# Design review: a nanobody against a Fibrobacter cytoplasmic protein

The target is a cytoplasmic protein from an unclassified Fibrobacter, and the sequence used may be one domain of it.

Target sequence: MTILLYMNFDELHKLSFKNRGVLSTATQCGCFYCKRLFAPSEITEWTDDGEETALCPYCSIDSVIPNLDNTLNAELLETMNQKFF

The site combines helix and loop residues. It has an aromatic and hydrophobic part, including His13, Tyr33, Ile61, Phe84 and Phe85, and an acidic part, including Asp48, Asp49 and Asp62. The binder is a nanobody that meets this surface with all three CDR loops, chiefly CDR3.

Starting nanobody: QVQLQESGGGLVQAGGSLRLSCAASGRTSSILAMGWFRQAPGKEREFVAAVILRPDKTYYADSVKGRFTISRDNAKNTVFLQMNSLKPEDTAVYYCAGSKSGARYRFSDAYNYWGKGTQVTVSS

Residues are numbered sequentially along each chain, without an antibody numbering scheme. All structures and outcomes here are computed predictions, and real binding may differ. Every mutation is in the nanobody, and each variant is compared with its parent, the best design up to that point.

## 1. Arg54→Gly

Arg54, in CDR2, only grazes the target's Glu45, Cys59, Ser60 and Ile61. With glycine in its place, the design ranks higher and becomes the parent. Gly54 makes no consistent target contact, so new contacts at this position do not explain the gain. In this pose, the long, flexible arginine probably contributes too little to be missed.

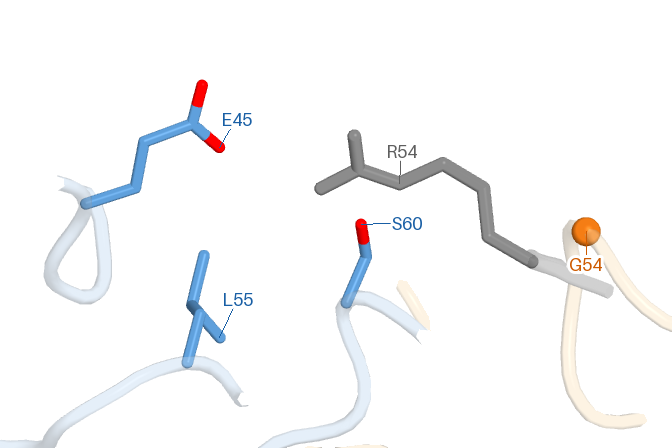
Arg54→Gly near the target's Glu45, Leu55 and Ser60, with the old side chain gray, the new one orange and target residues blue. Dashes in these pictures mark polar contacts in a single prediction; the text counts only contacts that most of the models share.

## 2. Ala103→Pro

Ala103, in CDR3, hydrogen-bonds through its backbone to the target's His13 and Asp62, and packs against Asp62 and Ser63. The proline variant is much less likely to bind, by the model, and has no reliable placement. Proline lacks a backbone NH and restricts the loop's shape, which may disrupt the way this parent docks.

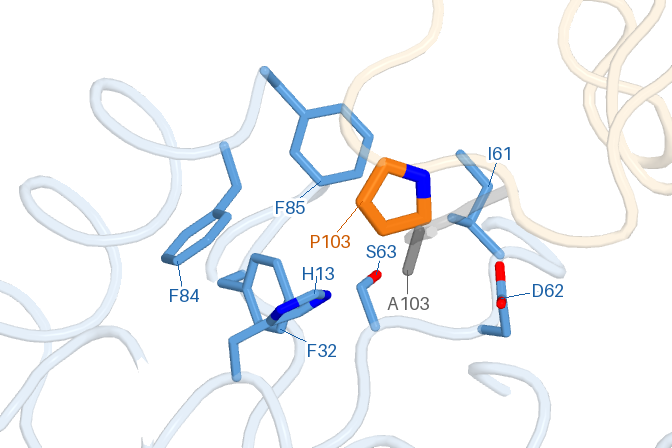
Ala103→Pro among the target's His13, Phe32, Ile61, Asp62, Ser63, Phe84 and Phe85.

## 3. Arg104→Asn

In the parent, Arg104 of CDR3 lies against the target's Phe17. Predicted affinity decreases sharply with asparagine. Asn104 still touches Phe17 and adds hydrogen bonds to the target's Ser16, but the pose shifts. The binder's Arg106 loses its hydrogen bond to the target's Phe84 backbone, and its Ser30 leaves Asp48. New contacts form elsewhere, yet they apparently do not make up for the original arrangement.

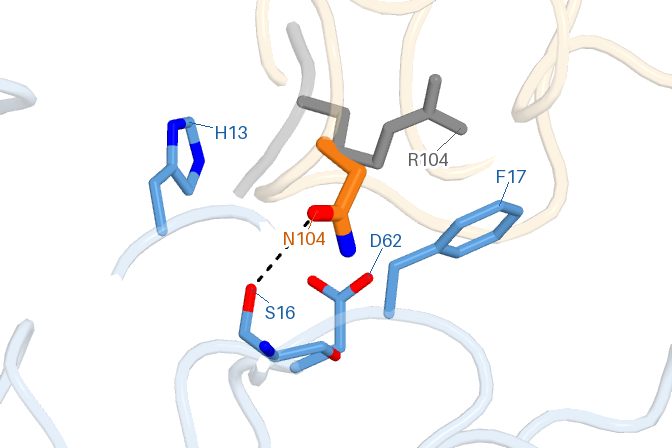
Arg104→Asn beside the target's His13, Ser16, Phe17 and Asp62.

## 4. Lys57→Trp, Tyr59→Ile, Gly102→Ser and Phe107→Arg

In CDR2, Lys57 brushes the target's Tyr33 and Tyr59 packs against its Phe85. In CDR3, the Gly102 backbone hydrogen-bonds to the target's Asp62, and Phe107 rests on its His13. The combination ranks far lower, and no clear binding mode emerges. Losing aromatic packing is a plausible cause, but no single mutation can be blamed.

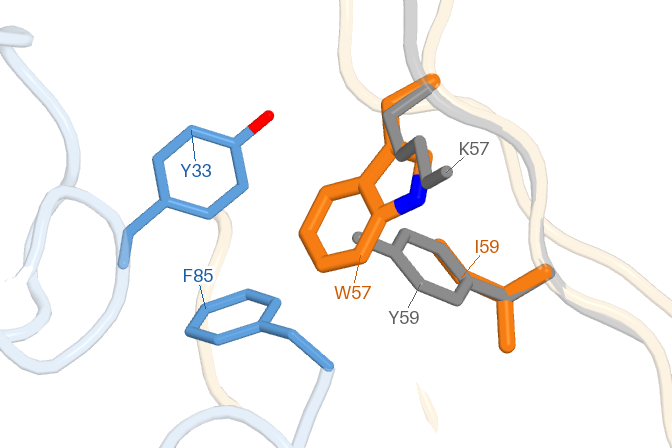
Lys57→Trp and Tyr59→Ile near the target's Tyr33 and Phe85, with the variant laid onto the parent's pose.

## 5. Arg104→Glu

This mutation reverses the charge of the CDR3 side chain that packs against the target's Phe17. It is expected to reduce affinity greatly, and the position of the nanobody becomes uncertain. A carboxylate is probably a poor neighbor for an aromatic face, and it adds negative charge near an already acidic site.

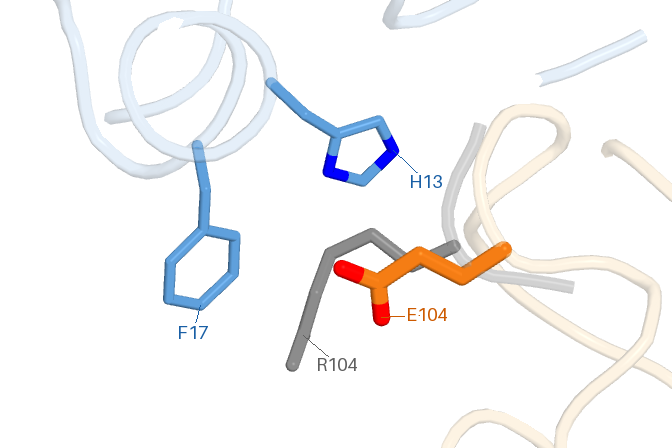
Arg104→Glu with the target's His13 and Phe17.

## 6. Arg104→Leu

Leucine offers the target's Phe17 a purely hydrophobic partner in place of arginine. The result is a much poorer predicted binder, without a dependable pose. Hydrophobicity alone seems insufficient here, so arginine's reach, its positive charge or its flat guanidinium group may matter.

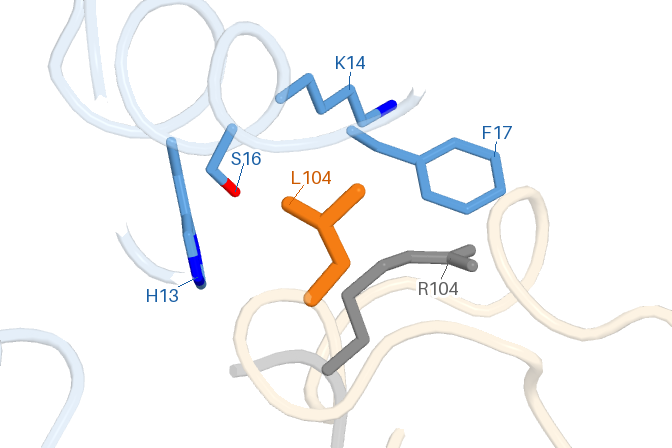
Arg104→Leu near the target's His13, Lys14, Ser16 and Phe17.

## 7. Tyr105→Val

Tyr105, in CDR3, packs against the target's Phe85 and hydrogen-bonds to the backbone of Phe84. With valine, the design ranks far below the parent. Val105 only skims Phe84, and the nanobody shifts: its Ile52 moves from the target's Phe85 to Ile61, and its Pro55 loses Tyr33. Valine has neither the ring nor the hydroxyl of tyrosine, which likely help to seat the loop at the target's C-terminal end.

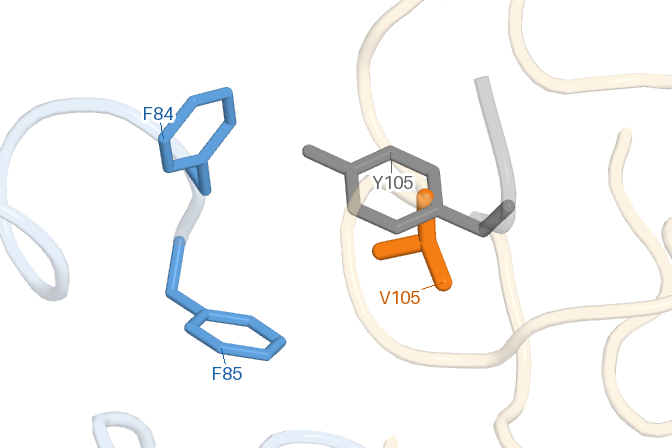
Tyr105→Val beside the target's Phe84 and Phe85.

## 8. Ser30→Lys, Lys57→Phe, Gly102→Ser and Tyr105→Arg

Ser30, in CDR1, touches the target's Asp48, while Lys57 lightly contacts its Tyr33. Gly102 bonds through its backbone to the target's Asp62, and Tyr105 engages its Phe84 and Phe85. Together, these mutations make binding much less likely, by the model, and leave the pose unresolved. Losing Tyr105 could be enough, given the valine result, but the effects cannot be separated.

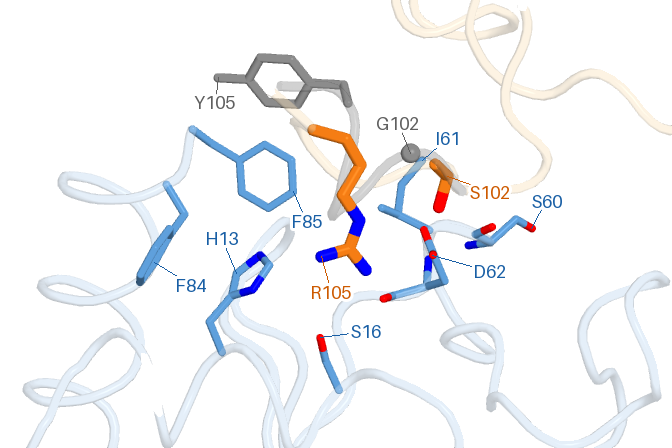
Tyr105→Arg and Gly102→Ser near the target's His13, Asp62, Phe84 and Phe85, with the variant laid onto the parent's pose.

## 9. Tyr105→Leu

Leucine, larger than valine, replaces the tyrosine that contacts the target's Phe84 and Phe85. Predicted affinity decreases steeply, and the nanobody has no well-defined placement. The two aliphatic substitutions suggest that this position needs the aromatic ring, the hydroxyl or both.

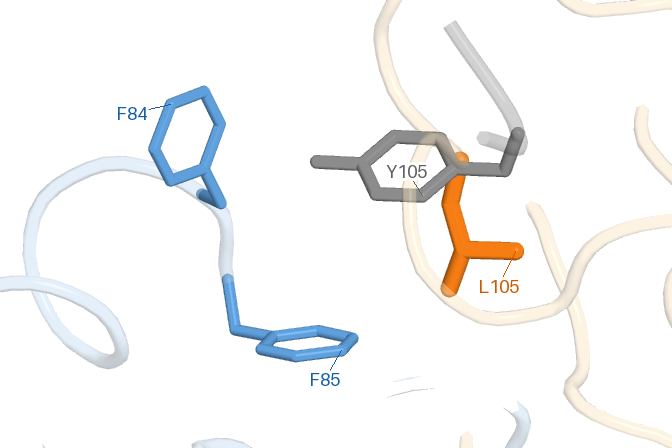
Tyr105→Leu with the target's Phe84 and Phe85.

## 10. Arg104→Ala

Alanine trims the side chain resting on the target's Phe17 to a methyl group. This variant ranks far lower and cannot be placed with confidence. Polar, acidic, hydrophobic and small replacements all fall well short, which suggests that arginine itself contributes something, though its packing contact does not fully explain what.

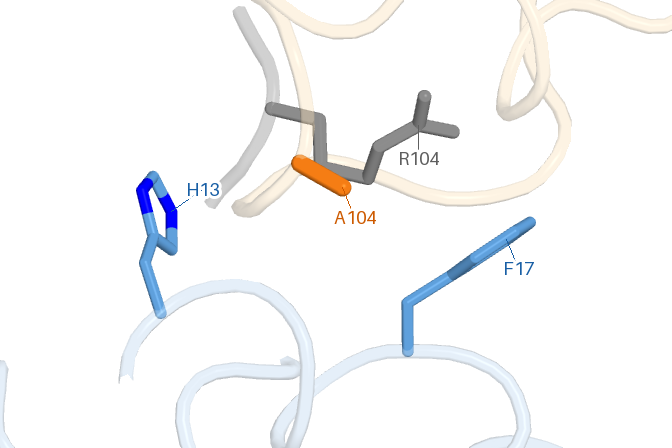
Arg104→Ala near the target's His13 and Phe17.

## 11. Ser101→Gly

Ser101, in CDR3, hydrogen-bonds to the target's Asp62. Removing its side chain is expected to reduce affinity by a wide margin. Gly101 retains only a glancing contact with Asp62. A hydroxyl is a good partner for a carboxylate, so the lost bond is the likely cause, perhaps along with added loop flexibility.

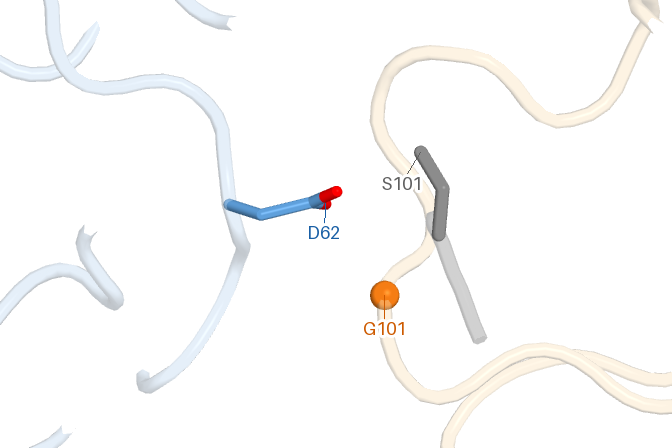
Ser101→Gly beside the target's Asp62.

## 12. Ser30→Asp, Ile52→Thr, Tyr59→Ser and Phe107→Tyr

Ser30 touches the target's Asp48, Ile52 and Tyr59 of CDR2 both pack against its Phe85, and Phe107 meets its His13. The variant is a far poorer predicted binder, with no settled pose. It reduces the hydrophobic cover over Phe85 and puts an acid near Asp48. Either could hurt, but neither is tested alone.

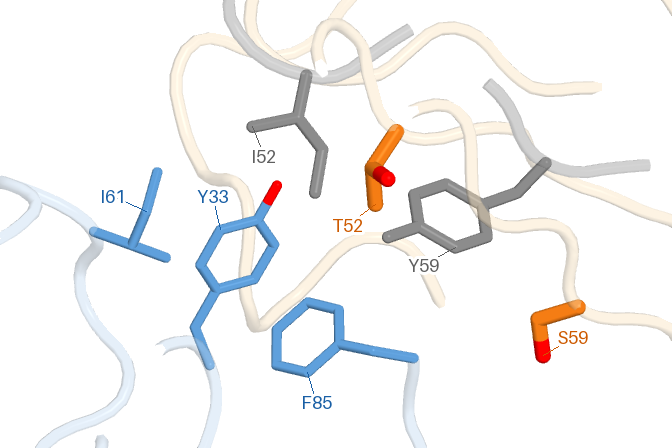
Ile52→Thr and Tyr59→Ser near the target's Tyr33, Ile61 and Phe85.

## 13. Gly102→Ala

Gly102 contacts the target through a backbone hydrogen bond to Asp62. Predicted affinity increases with alanine, and this variant becomes the parent, keeping Gly54. Ala102 preserves the bond and adds packing against the target's Ile61, although the binder's Ile52 loses contact with Phe85. The methyl group probably fills a small hydrophobic gap and may also steady the loop.

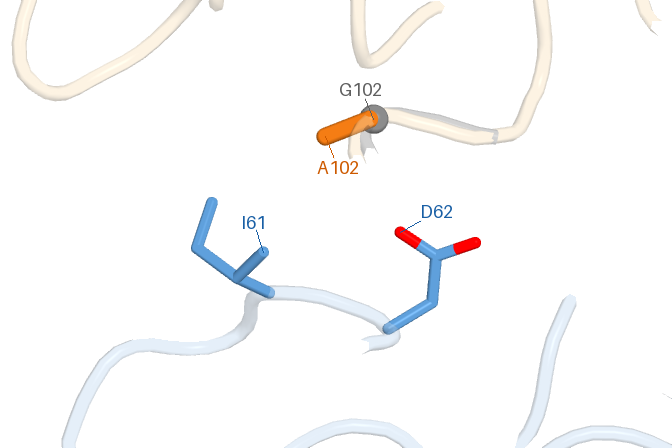
Gly102→Ala beside the target's Ile61 and Asp62.

## 14. Ala103→Arg

In the new parent, Ala103 still makes backbone hydrogen bonds to the target's His13 and Asp62, and packs against Asp62 and Ser63. The arginine variant ranks much lower. Arg103 keeps those bonds, forms a salt bridge with Asp62, hydrogen-bonds to the target's Ser16 and packs against His13 and Phe17. However, the binder's Arg104 loses Phe17, and its Arg106 loses the backbone of the target's Lys83 and Phe84. The long side chain seems to gain its contacts at its neighbors' expense.

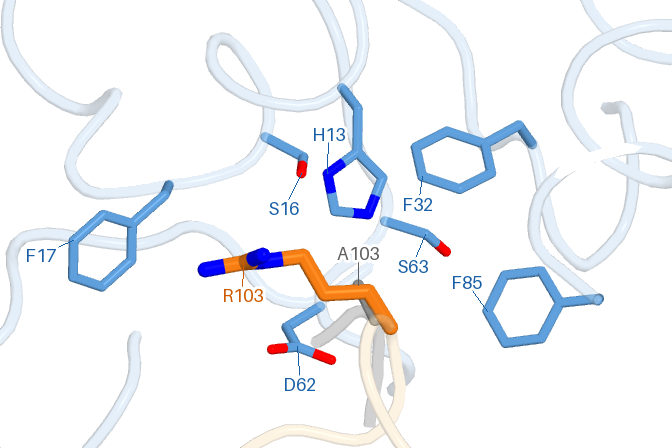
Ala103→Arg among the target's His13, Ser16, Phe17, Phe32, Asp62, Ser63 and Phe85.

## 15. Ala103→Pro with Ala102 present

Proline again replaces the alanine that contacts the target's His13, Asp62 and Ser63, this time next to the binder's Ala102. By the model, the variant is far less likely to bind. It does adopt a pose, with Pro103 against the target's His13, Phe32 and Phe85, and the binder's Arg104 moving from Phe17 to Phe84. But the backbone hydrogen bonds of position 103 disappear, and the binder's Ser30 and Lys100 lose the target's Asp48 and Asp49. In this setting, the aromatic packing apparently does not offset those losses.

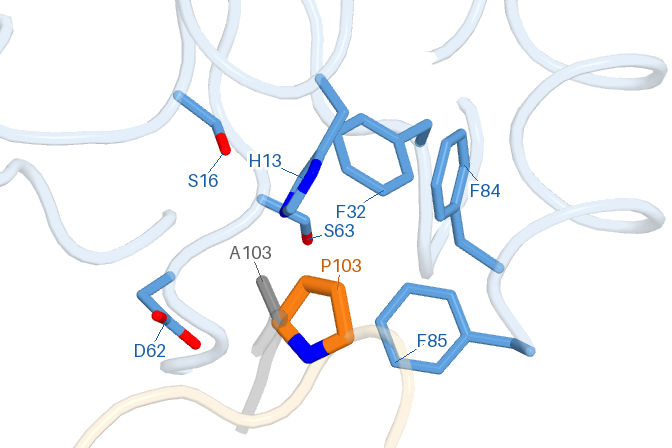
Ala103→Pro near the target's His13, Ser16, Phe32, Asp62, Ser63, Phe84 and Phe85.

## 16. Ile52→Leu, Gly54→Arg, Pro55→Val and Ala103→Pro

In CDR2, Ile52 grazes the target's Ile61, Gly54 has no consistent contact, and Pro55 packs against the target's Tyr33 and Ile61. In CDR3, Ala103 contacts the target's His13, Asp62 and Ser63. The combination is a better predicted binder and becomes the parent.

Leu52 spans the target's Tyr33, Ile61 and Phe85, while Val55 keeps the packing on Tyr33 and Ile61. The restored Arg54 now forms a salt bridge with the target's Glu45 and a hydrogen bond to its Ser60. Pro103 and Arg104 make the same new contacts as in variant 15, and the binder's Ser29 hydrogen-bonds to the target's Asp48.

Since Ala103→Pro alone ranks far lower on the same parent, the CDR2 mutations as a group make the difference between the two variants. They may supply the support that the rearranged CDR3 needs, but no individual mutation can take the credit.

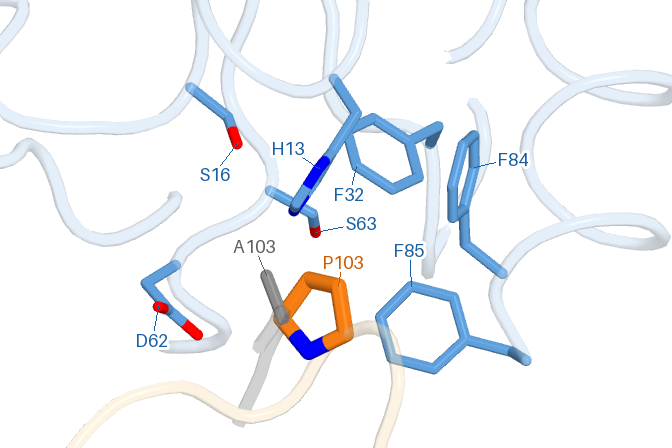
Ala103→Pro in variant 16, among the target's His13, Ser16, Phe32, Asp62, Ser63, Phe84 and Phe85.

## 17. Ala102→Phe

Ala102 packs against the target's Ile61 and hydrogen-bonds through its backbone to Asp62. Phenylalanine is expected to reduce affinity substantially. The bond to Asp62 survives, but both Phe102 and the binder's Leu52 are out of contact with Ile61. The binder's Arg104 also loses its backbone hydrogen bond with the target's Phe84. The ring is probably too large for the space and disturbs the surrounding fit.

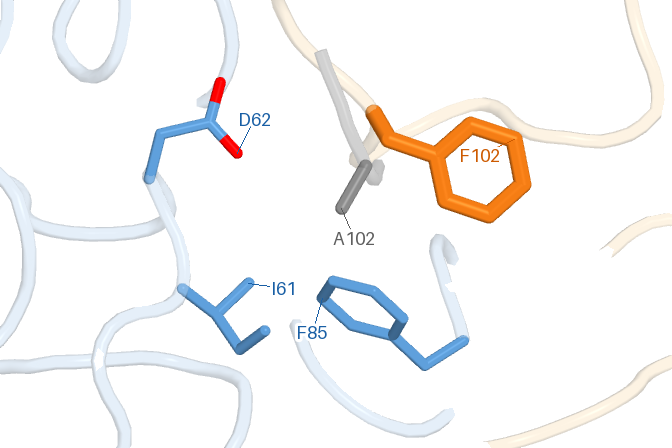
Ala102→Phe near the target's Ile61, Asp62 and Phe85.

## 18. Ala102→Ile

Isoleucine puts a branched aliphatic side chain where alanine meets the target's Ile61 and Asp62. The variant ranks far lower, and no trustworthy pose is found. Taken with the glycine and phenylalanine results, this suggests room for a methyl group and little more.

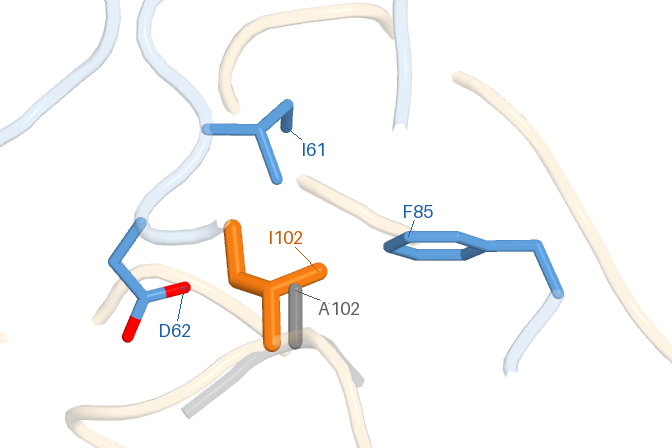
Ala102→Ile beside the target's Ile61, Asp62 and Phe85.

## The best design and what the target wants

Variant 16 is the best design overall. It ranks far higher than the starting nanobody and has a confidently predicted interface. It carries Ile52→Leu, Pro55→Val, Gly102→Ala and Ala103→Pro, with position 54 back to its original arginine.

Final nanobody: QVQLQESGGGLVQAGGSLRLSCAASGRTSSILAMGWFRQAPGKEREFVAAVLLRVDKTYYADSVKGRFTISRDNAKNTVFLQMNSLKPEDTAVYYCAGSKSAPRYRFSDAYNYWGKGTQVTVSS

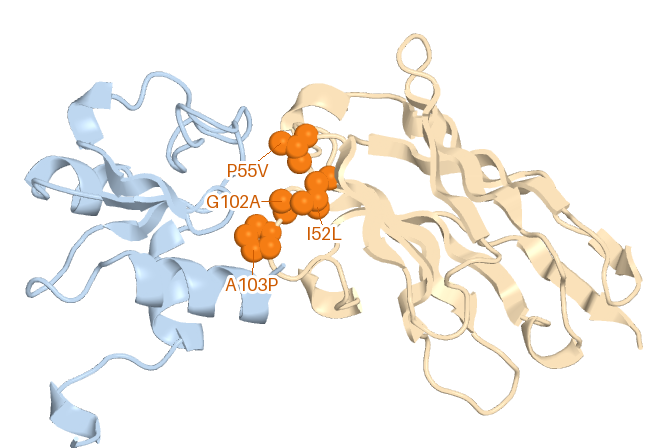
The whole final complex, with the target pale blue, the binder pale orange and side chains that differ from the start as orange spheres.

The predictions favor a CDR3 that links the target's Asp62 to its aromatic patch. On the binder, that means serine at 101 to hydrogen-bond with Asp62, and alanine at 102 to touch Ile61 while its backbone also holds Asp62. Arginine is preferred at 104 and tyrosine at 105, beside the target's Phe84 and Phe85, although substitutions at 101, 104 and 105 are tested only in an earlier parent. Position 103 suits a compact residue: alanine, or proline against the target's His13, Phe32 and Phe85 when the CDR2 mutations accompany it.

Around this core, the favored design covers the target's Tyr33 and Ile61 with aliphatic side chains at binder positions 52 and 55. It meets the acidic residues with basic or polar ones: the binder's Arg54 pairs with Glu45, its Lys100 with Asp49 and its Ser29 with Asp48. Its Arg106 also hydrogen-bonds to the target's Lys83 backbone. These contacts are seen together, and their separate worth is uncertain.

The predictions argue against removing the hydroxyl at 101, adding bulk beyond alanine at 102, placing arginine or an unsupported proline at 103, and replacing Arg104 or Tyr105. Above all, they favor a good joint fit of CDR2 and CDR3 over extra contacts at one residue that cost its neighbors theirs.